The target was the ribosomal processing cysteine protease Prp from Bacillales.

Target sequence: MIAVEILYDGSNIKGFTVEGHAEYAQYGEDIVCSSVSILTIGTINSIIRMCKKEIKIEQDDGYIQVLLPKSIMKKDEAIILLTSMIYNLKDLEQNYPNNIQVLTK

Starting antibody Fv, numbered sequentially along each chain: VH: QVQLVQSGGEVKKPGASVKVSCKASGYTFTNVIISWVRQAPGQGLEWMGWIYFGDGETKYAQKVQGRVSMTIDTHTSTANMELRSLRSDDTAVYYCAKRSLVRIGLVWSTKTHVWGQGTTVTVSS VL: DVVMTQSPLSLPVTLGQPASISCRSSQSLEDEDDFIELSWFQQRPGQSPRRLIYKVSFRTSGVPDRFSGSGSGTDFTLKISRVEAEDVGVYYCMQSLQLPYTFGGGTKVEIK

Predicted structure:
Amino acid sequence: MIAVEILYDGSNIKGFTVEGHAEYAQYGEDIVCSSVSILTIGTINSIIRMCKKEIKIEQDDGYIQVLLPKSIMKKDEAIILLTSMIYNLKDLEQNYPNNIQVLTK
Amino acid sequence: QVQLVQSGGEVKKPGASVKVSCKASGYTFTNVIISWVRQAPGQGLEWMGWIYFGDGETKYAQKVQGRVSMTIDTHTSTANMELRSLRSDDTAVYYCAKRSLVRIGLVWSTKTHVWGQGTTVTVSS
Amino acid sequence: DVVMTQSPLSLPVTLGQPASISCRSSQSLEDEDDFIELSWFQQRPGQSPRRLIYKVSFRTSGVPDRFSGSGSGTDFTLKISRVEAEDVGVYYCMQSLQLPYTFGGGTKVEIK
């Protein structure tokens, strides 16, 4: 079971956590794991490209935390990309309810 | 969990040097930062410096600058800290701590710290 | 160097009761990305330190939820909502905003 939790500062998305996904570089072995990898890291890579701001991830045993810098948290590009990521993760949850859980407000 | 195993305790005289080693158990160092922290008897923690394996960059605390050298040997997965011109106030337990860095596309990811068990260095006449 | 000041130095607690540890920095710990670079470490008797909390309030994986961190500006707090026997040890705050990284003087938590 992969758990994705969306983090908020008031009504704004400030980041997310992913738990239960041990290897982000090993996509292609499990459709749910691979989909979560591209949806999360791929979205962050797109935000870095469009906002031109580095984003660093804290990683622990089977756990990743992503926090957006305040300078980009309210930019339209970041909001749109994270919202799209959440929609796609929720669609994945609907199709694979025993493999992924998405926690939002 | 991965462990860091440090070299055994040492007793030294003032003016001597000590080399404390820190070895990764069951894997090799790749893209790591090794930090060194010491703790004098009954005292708090003091950061001494770190070394980044990727380019060999080191940063040392000003208090030990000029007396300390930190190196990593990738073939043996061993980090070494040498402290020269020892003084009695260098008596402490010396810890190493590892942080791994991974890059995925444009994103940097850091793994949680792993600490060694500590190495007691006693400096006495 | 950034000076980190902890209080109290010694904190005797009764099992099951809350505990609170304060840490003050000599300057703001906000980094260029508006994150506050403040961590809390626990050192149990005879053991190496381990990180409990990073960026003020985020628990390291495997840290029980009875530990919480808070604070802003230069004033930070670590709370233990219900102290257990395994919580005995020395607690340190640490800033990682600028080199040299510096620790607070420590707070010894013990069961009375």
């Amino acid at each position: 079971m992969i758990a994705v939790e969306i983090l908020y500062d008031g009504s704004n998305i400030k980041g997310f956590t992913v738990e239960g996904h041990a290897e982000y570089a090993q996509y292609g072995e499990d459709i749910v794991c691979s989909s979560v990898s591209i949806l999360t890291i791929g979205t962050i890579n797109s935000i870095i490209r469009m906002c031109k701001k580095e984003i660093k991830i804290e990683q622990d045993d089977g756990y990743i935390q992503v926090l957006l810098p305040k300078s980009i948290m309210k930019k339209d590009e970041a909001i749109i990309l994270l919202t799209s990521m959440i929609y796609n993760l929720k669609d994945l949850e609907q199709n694979y309810p025993n493999n992924i859980q998405v926690l939002t407000k | 969990q991965v462990q860091l195993v440090q070299s055994g305790g040492e007793v030294k005289k003032p003016g001597a040097s000590v080399k404390v080693s820190c070895k990764a158990s069951g894997y090799t160092f790749t893209n790591v930062i090794i930090s060194w922290v010491r703790q004098a008897p009954g005292q708090g923690l003091e950061w001494m410096g770190w070394i980044y394996f990727g380019d060999g960059e080191t940063k040392y605390a000003q208090k030990v600058q000029g007396r300390v050298s930190m190196t990593i040997d990738t073939h043996t997965s061993t980090a070494n800290m040498e402290l020269r011109s020892l003084r009695s106030d260098d008596t402490a337990v010396y810890y190493c701590a590892k942080r791994s860095l991974v890059r995925i596309g444009l994103v940097w990811s850091t793994k949680t710290h792993v600490w060694g068990q500590g190495t007691t260095v006693t400096v006495s006449s | 160097d950034v000076v980190m000041t902890q209080s109290p130095l010694s904190l005797p607690v009764t099992l099951g009761q809350p505990a609170s540890i304060s840490c003050r920095s000599s300057q703001s710990l906000e980094d260029e990305d508006d994150f506050i670079e403040l961590s809390w470490f626990q050192q149990r008797p005879g053991q190496s330190p381990r990180r409990l909390i990073y960026k003020v309030s985020f628990r390291t994986s495997g840290v029980p939820d009875r530990f919480s961190g808070s604070g802003s500006g230069t004033d930070f707090t670590l709370k233990i909502s219900r102290v257990e026997a395994e919580d005995v040890g020395v607690y340190y705050c640490m800033q990682s905003l600028q080199l040299p990284y510096t620790f607070g003087g420590g707070t010894k938590v013990e069961i009375k």

All structures and binding effects described here are computational predictions that experiments would have to confirm.

## Round 1: Aliphatic substitutions

The edits were VH I104→V / VH T110→L / VL F35→V. In CDR-H3, I104 lay against target helix residue I41, while T110 hydrogen-bonded to the target's strand at I57, E58 and Q59. In CDR-L1, F35 covered target L67, L68 and P69.

The variant ranked far worse than the starting design, which remained the incumbent. No reliable pose emerged. Smaller hydrophobic side chains and the loss of threonine's hydroxyl could each have contributed.

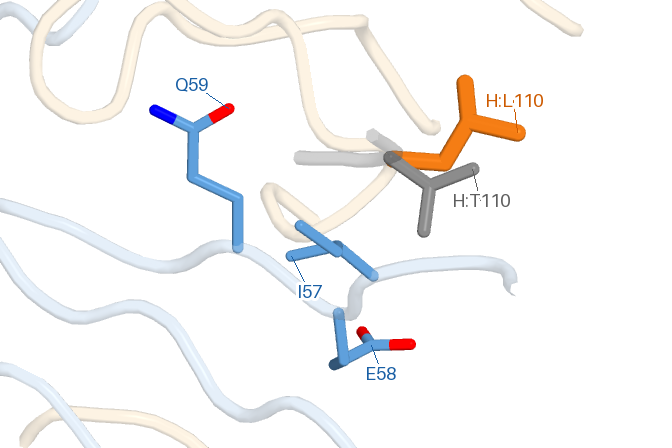
VH T110→L laid onto the earlier pose near target I57, E58 and Q59, with the old side chain gray, the new one orange and target residues blue. Dashes in these pictures mark polar contacts in a single prediction; the text goes by what most predictions agree on, which may be fewer bonds.

## Round 2: A serine and the VL aromatics

Next came VH S109→G / VL Y54→M / VL F58→I. S109 touched target I57 and hydrogen-bonded to Q59. Framework Y54 rested on target E58 and Q65, bonding to the latter, and CDR-L2 F58 lay over Q65 and L67.

This combination ranked worse, and its placement was uncertain. Flat rings may suit this strand surface better than aliphatic chains, and glycine may have loosened CDR-H3.

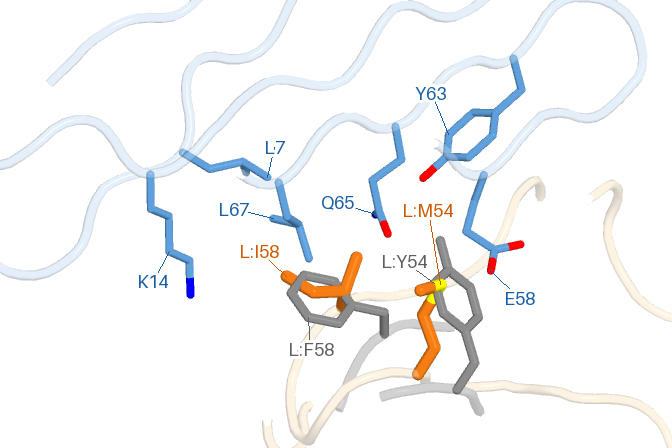
VL F58→I / VL Y54→M near target E58, Q65 and L67.

## Round 3: Bulk in CDR-H3

This round combined VH G105→F / VH V107→L / VL Y54→F. G105 grazed target N45, V107 sat against target I44 and I57, and Y54 bonded to target Q65.

The design ranked far worse, with no dependable pose. Larger residues may have crowded the loop against the helix, while phenylalanine lacks the hydroxyl that Y54 offered Q65.

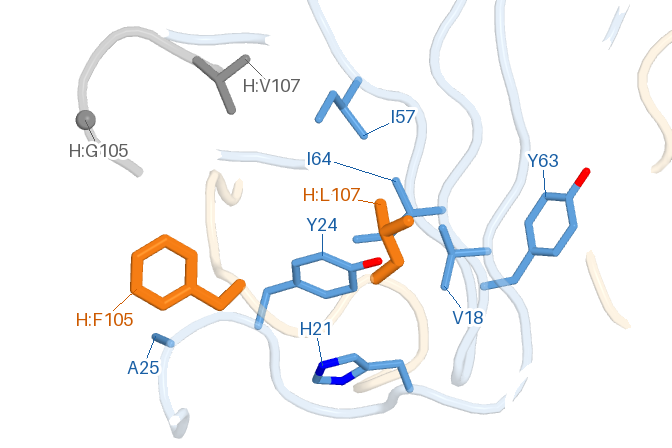
VH V107→L / VH G105→F laid onto the earlier pose, with target H21, Y24 and I57.

## Round 4: Along the target strand

The edits were VH V102→R / VH W108→L / VH T110→Y. V102 had no persistent target contact. W108 paired its backbone with target I57, and T110 paired with I57 and Q59 while also bonding to E58.

Ranking far better, this variant became the incumbent. Backbone pairing survived at both positions. Y110 gave up the bond to E58 but lay against target K56, and VH I104 gained a backbone hydrogen bond to target N45. R102 made no lasting contact in this model. A ring resting along lysine's long aliphatic stem is a plausible benefit, though the edits were not separated.

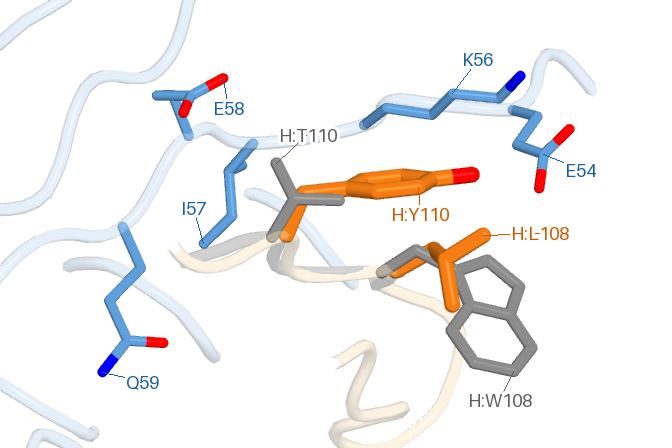
VH T110→Y / VH W108→L beside target K56, I57, E58 and Q59.

## Round 5: A methyl, a charge and a hydroxyl

VH G105→A / VH L108→D / VH Y110→F followed. G105 lightly touched target N45, L108 paired with target I57, and Y110 combined strand pairing with packing on target K56.

The incumbent stayed, as the variant ranked far worse and could not be placed reliably. Aspartate favors strands poorly and may have disturbed the pairing. The added methyl at 105 or the missing hydroxyl at 110 could also have mattered.

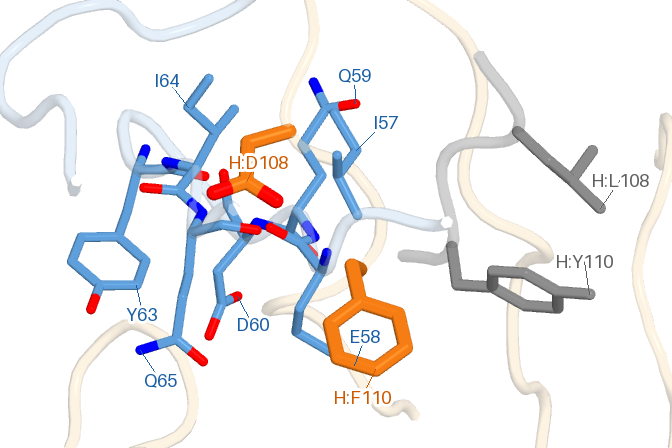
VH Y110→F / VH L108→D laid onto the earlier pose near target I57, E58 and Q59.

## Round 6: Hydroxyl groups

The pair tested was VH S109→A / VL F58→Y. S109 contacted target I57 and bonded to Q59, while F58 covered target Q65 and L67.

It ranked better and took over as the incumbent. A109 packed against I57 and Q59, so serine's hydrogen bond was dispensable here. Y58 kept the ring contacts and added a hydrogen bond to target K14, which may explain some of the gain. Nearby, VL S61 picked up target Y63, and VL Y54 lost its packing on Q65.

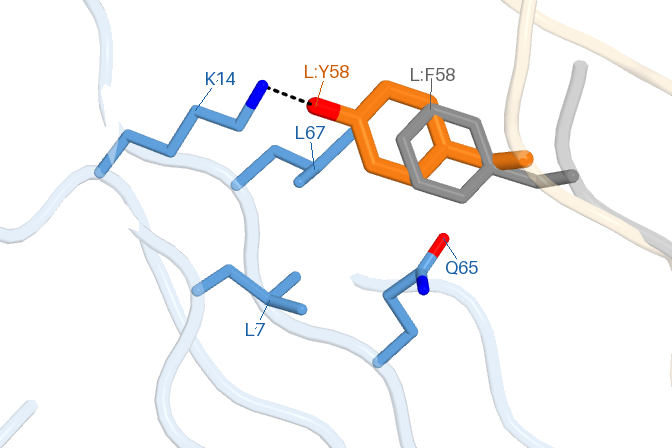
VL F58→Y among target L7, K14, Q65 and L67.

## Round 7: Across the CDRs

The edits were VH F53→T / VH I104→L / VL D34→G. F53, in CDR-H2, had no regular contact with the target. I104 leaned on target I41, and D34 only brushed target K70.

The result ranked far worse and gave no trustworthy pose. These modest contacts do not explain such a drop, although F53 may have supported the antibody's own loops.

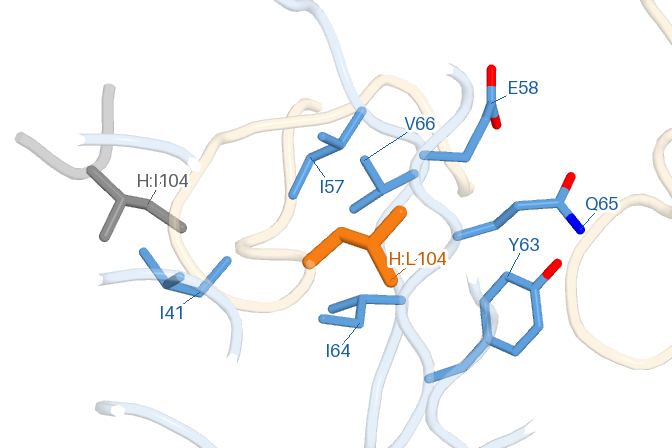
VH I104→L laid onto the earlier pose, with target I41 and I57.

## Round 8: Larger side chains on hydrophobic patches

This round tried VH L106→F / VL F35→Y. L106 packed against target I48 and R49, with its backbone bonded to N45. F35 lay across target L67, L68 and P69.

The variant ranked worse and was set aside. F106 kept leucine's contacts and added packing on N45. Y35 exchanged P69 for K70 and hydrogen-bonded to the L68 backbone. Extra contacts did not mean a better design, perhaps because the larger groups fitted less comfortably.

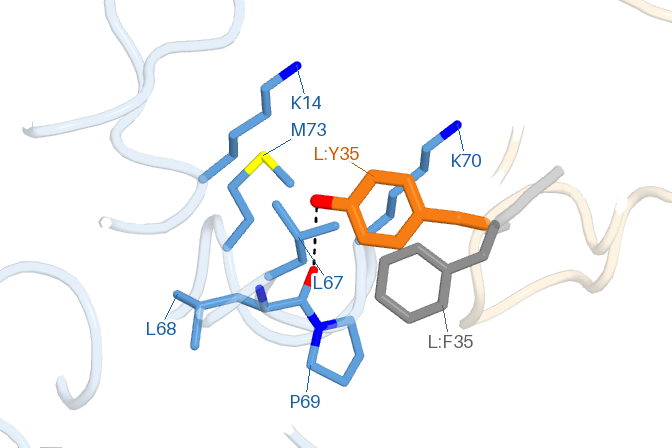
VL F35→Y against target L67, L68, P69 and K70.

## Round 9: Changes of polarity

Next were VH V107→N / VL D33→Y / VL Y58→Q. V107 contacted target I44 and I57 and bonded through its backbone to N45. D33 formed a salt bridge with target K53 and touched P69. Y58 bonded to target K14 and covered Q65 and L67.

This design ranked far worse, and its binding mode was unresolved. It put an amide among isoleucines, removed a charge partner and discarded a packing ring, any of which could have been costly.

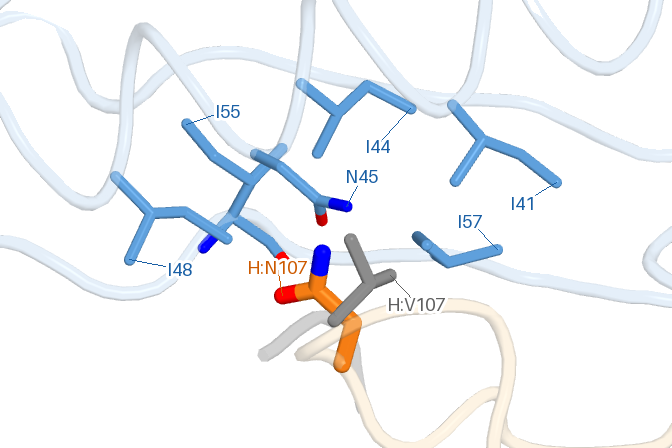
VH V107→N among target I41, I44, N45, I48 and I57.

## Round 10: The middle of CDR-H3

The edits were VH R102→F / VH I104→L / VH V107→A. R102 by now hydrogen-bonded to target Q59, I104 touched target I41, and V107 bridged the target's helix and I57.

With no credible pose, the variant ranked far worse. Phenylalanine cannot supply arginine's hydrogen bond, and alanine probably left the space between I44 and I57 underfilled.

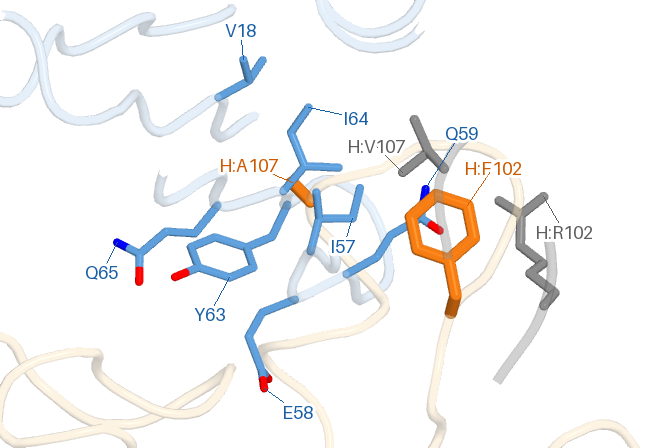
VH V107→A / VH R102→F laid onto the earlier pose near target I57, E58 and Q59.

## Round 11: The periphery

This round combined VH L101→Y / VL E32→D / VL D34→G. Neither L101 nor E32 engaged the target consistently, and D34 just reached target K70.

The design ranked better and became the incumbent. The edited residues still made little or no contact, but their neighbors gained some. VL E30 formed a salt bridge with K70, VL D33 paired with the K70 backbone, and VH V107 added packing on target N45. CDR-L1 may have settled into a more suitable shape. D34→G was also present in round 7, so its value could not be read from that loss.

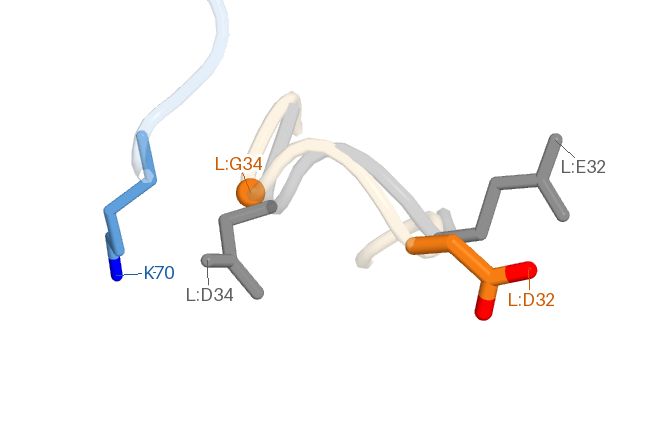
VL D34→G / VL E32→D near target K70.

## Round 12: The helix face and CDR-L2

VH G105→H / VH L106→I / VL S61→A came next. G105 skimmed target N45, L106 bonded to N45 and lay on I48 and R49, and S61 touched target D60 and Y63.

It ranked far worse, without a dependable placement. Every replacement of G105 had accompanied a large drop, suggesting a need for glycine's small size or backbone freedom, though none was tested alone.

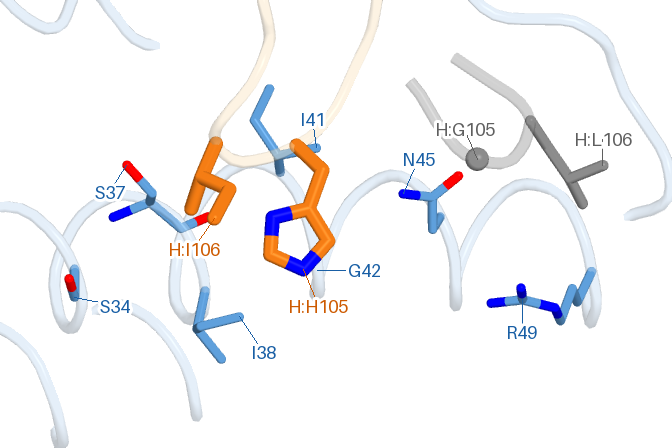
VH L106→I / VH G105→H laid onto the earlier pose along target I41, G42, N45 and R49.

## Round 13: An isomer and outlying sites

The edits were VH Y52→R / VH I104→L / VL T60→V. Y52 and T60 had no stable target contacts. I104 packed against target I41 and bonded through its backbone to N45.

The variant ranked about level with the incumbent, which was kept. L104 reproduced isoleucine's contacts, and R52 and V60 stayed uninvolved, although VH L108 lost a backbone bond to target I55. Leucine thus seemed acceptable at 104, pointing to the accompanying edits in rounds 7 and 10.

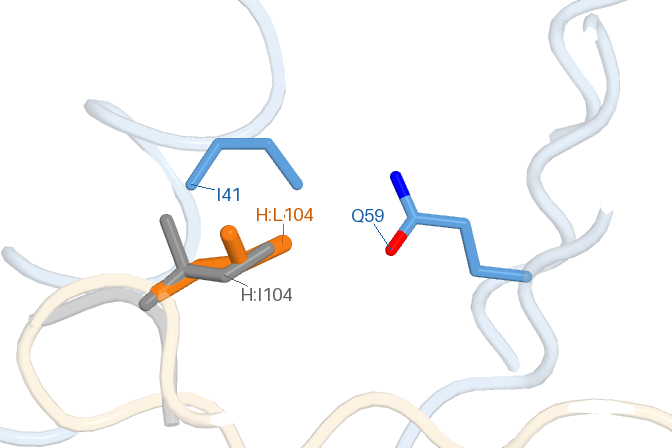
VH I104→L with target I41 and Q59.

## Round 14: Arginines and a valine

This round tested VH R99→I / VH R102→G / VH V107→L. R99 formed a salt bridge with target E58, and R102 bonded to target Q59. V107 nestled among target I44, N45, I48 and I57.

The design ranked far worse. Its pose shifted: both arginine interactions vanished, L107 moved to target I41, and VH I104 and L106 lost their bonds to N45. VH Y101 gained contacts with target K56 and E58, evidently too little to compensate. Lost polar anchors and a poorly fitting leucine may both have displaced the loop.

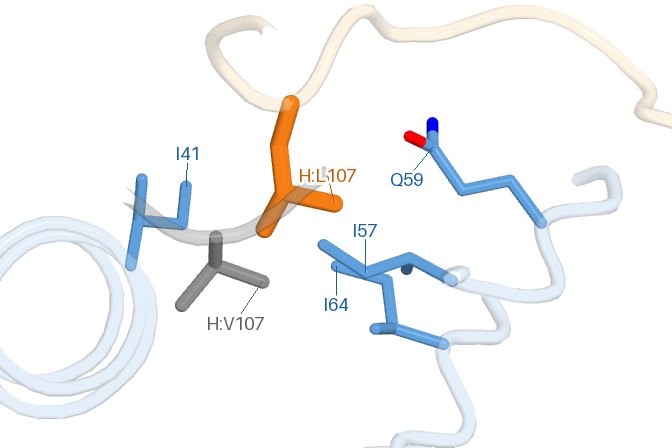
VH V107→L near target I41, I57 and Q59, with the old binder laid onto the new pose.

## Round 15: Facing the target's lysines

The edits were VH Y110→I / VH K111→Q / VL D33→W. Y110 lay on target K56 and paired with the strand, while K111 grazed target Q59 and D61. D33 held target K53 by a salt bridge and contacted P69 and the K70 backbone.

Again the variant ranked far worse. I110 kept tyrosine's contacts, Q111 brushed only Q59, and W33 retained P69 and K70 but lost the salt bridge. VH L108 also lost its bond to target I55, despite gains at VH T112 and VL Y58. The missing charge pair is a likely contributor, but was not isolated.

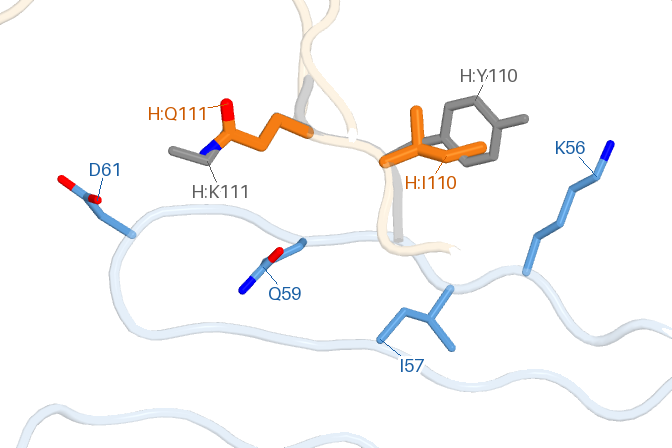
VH Y110→I / VH K111→Q beside target K56, I57, Q59 and D61.

## Round 16: The base of CDR-H3

The edits were VH R99→A / VH I104→L / VL T60→V. R99 paired its charge with target E58, I104 contacted target I41 and N45, and T60 made no regular contact.

This variant ranked far worse. L104 kept its contacts and V60 made none, but E58 lost its salt bridges to both VH R99 and VL R51. VH V107 also lost packing on N45, and VH L108 its bond to target I55. Since the other edits were tolerated in round 13, albeit alongside VH Y52→R, R99→A was the probable cause.

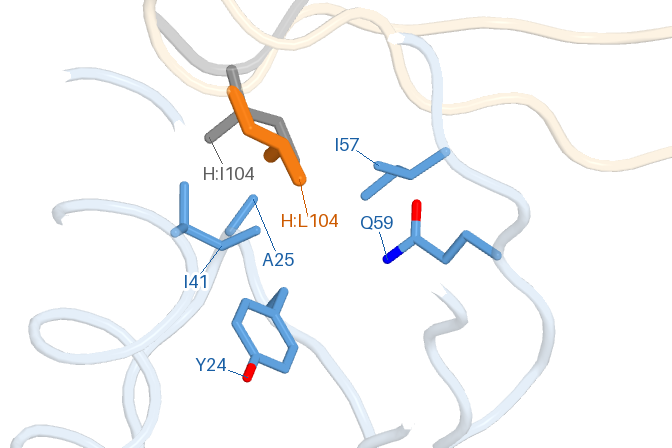
VH I104→L with target I41, I57 and Q59.

## What the predictions favor

The best design came from round 11 and ranked far better than the start, with a confidently modelled interface. It carried VH L101→Y / V102→R / W108→L / S109→A / T110→Y and VL E32→D / D34→G / F58→Y.

Final sequence: VH: QVQLVQSGGEVKKPGASVKVSCKASGYTFTNVIISWVRQAPGQGLEWMGWIYFGDGETKYAQKVQGRVSMTIDTHTSTANMELRSLRSDDTAVYYCAKRSYRRIGLVLAYKTHVWGQGTTVTVSS VL: DVVMTQSPLSLPVTLGQPASISCRSSQSLEDDDGFIELSWFQQRPGQSPRRLIYKVSYRTSGVPDRFSGSGSGTDFTLKISRVEAEDVGVYYCMQSLQLPYTFGGGTKVEIK

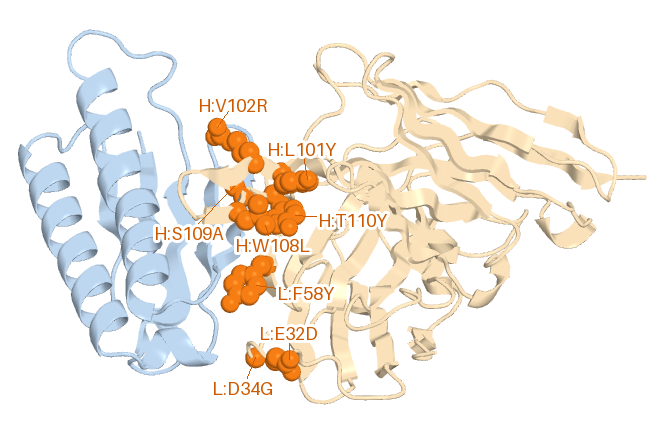
The whole final complex, target pale blue and binder pale orange, with side chains that differ from the start as orange spheres.

The predictions favored a CDR-H3 that paired its backbone with the target strand at I55, I57 and Q59, using leucine, alanine and tyrosine at VH 108 to 110. Against the target helix, they favored isoleucine or leucine at VH 104, glycine at 105, leucine at 106 and valine at 107, with backbone bonds to N45.

Complementary charges surrounded this core. VH R99 and VL R51 met target E58, while VL D33 and E30 met target K53 and K70. VH R102 added a hydrogen bond to target Q59. Aromatic rings at VL F35, Y54 and Y58 covered the surface around target E58, Q65 and L67 to P69, with the Y58 hydroxyl reaching K14.

The clearest edit to avoid was removal of VH R99. Designs also fared poorly when they replaced VH G105, changed the size or polarity of VH V107, neutralized VL D33 or stripped the VL rings, although those edits were only seen in combinations.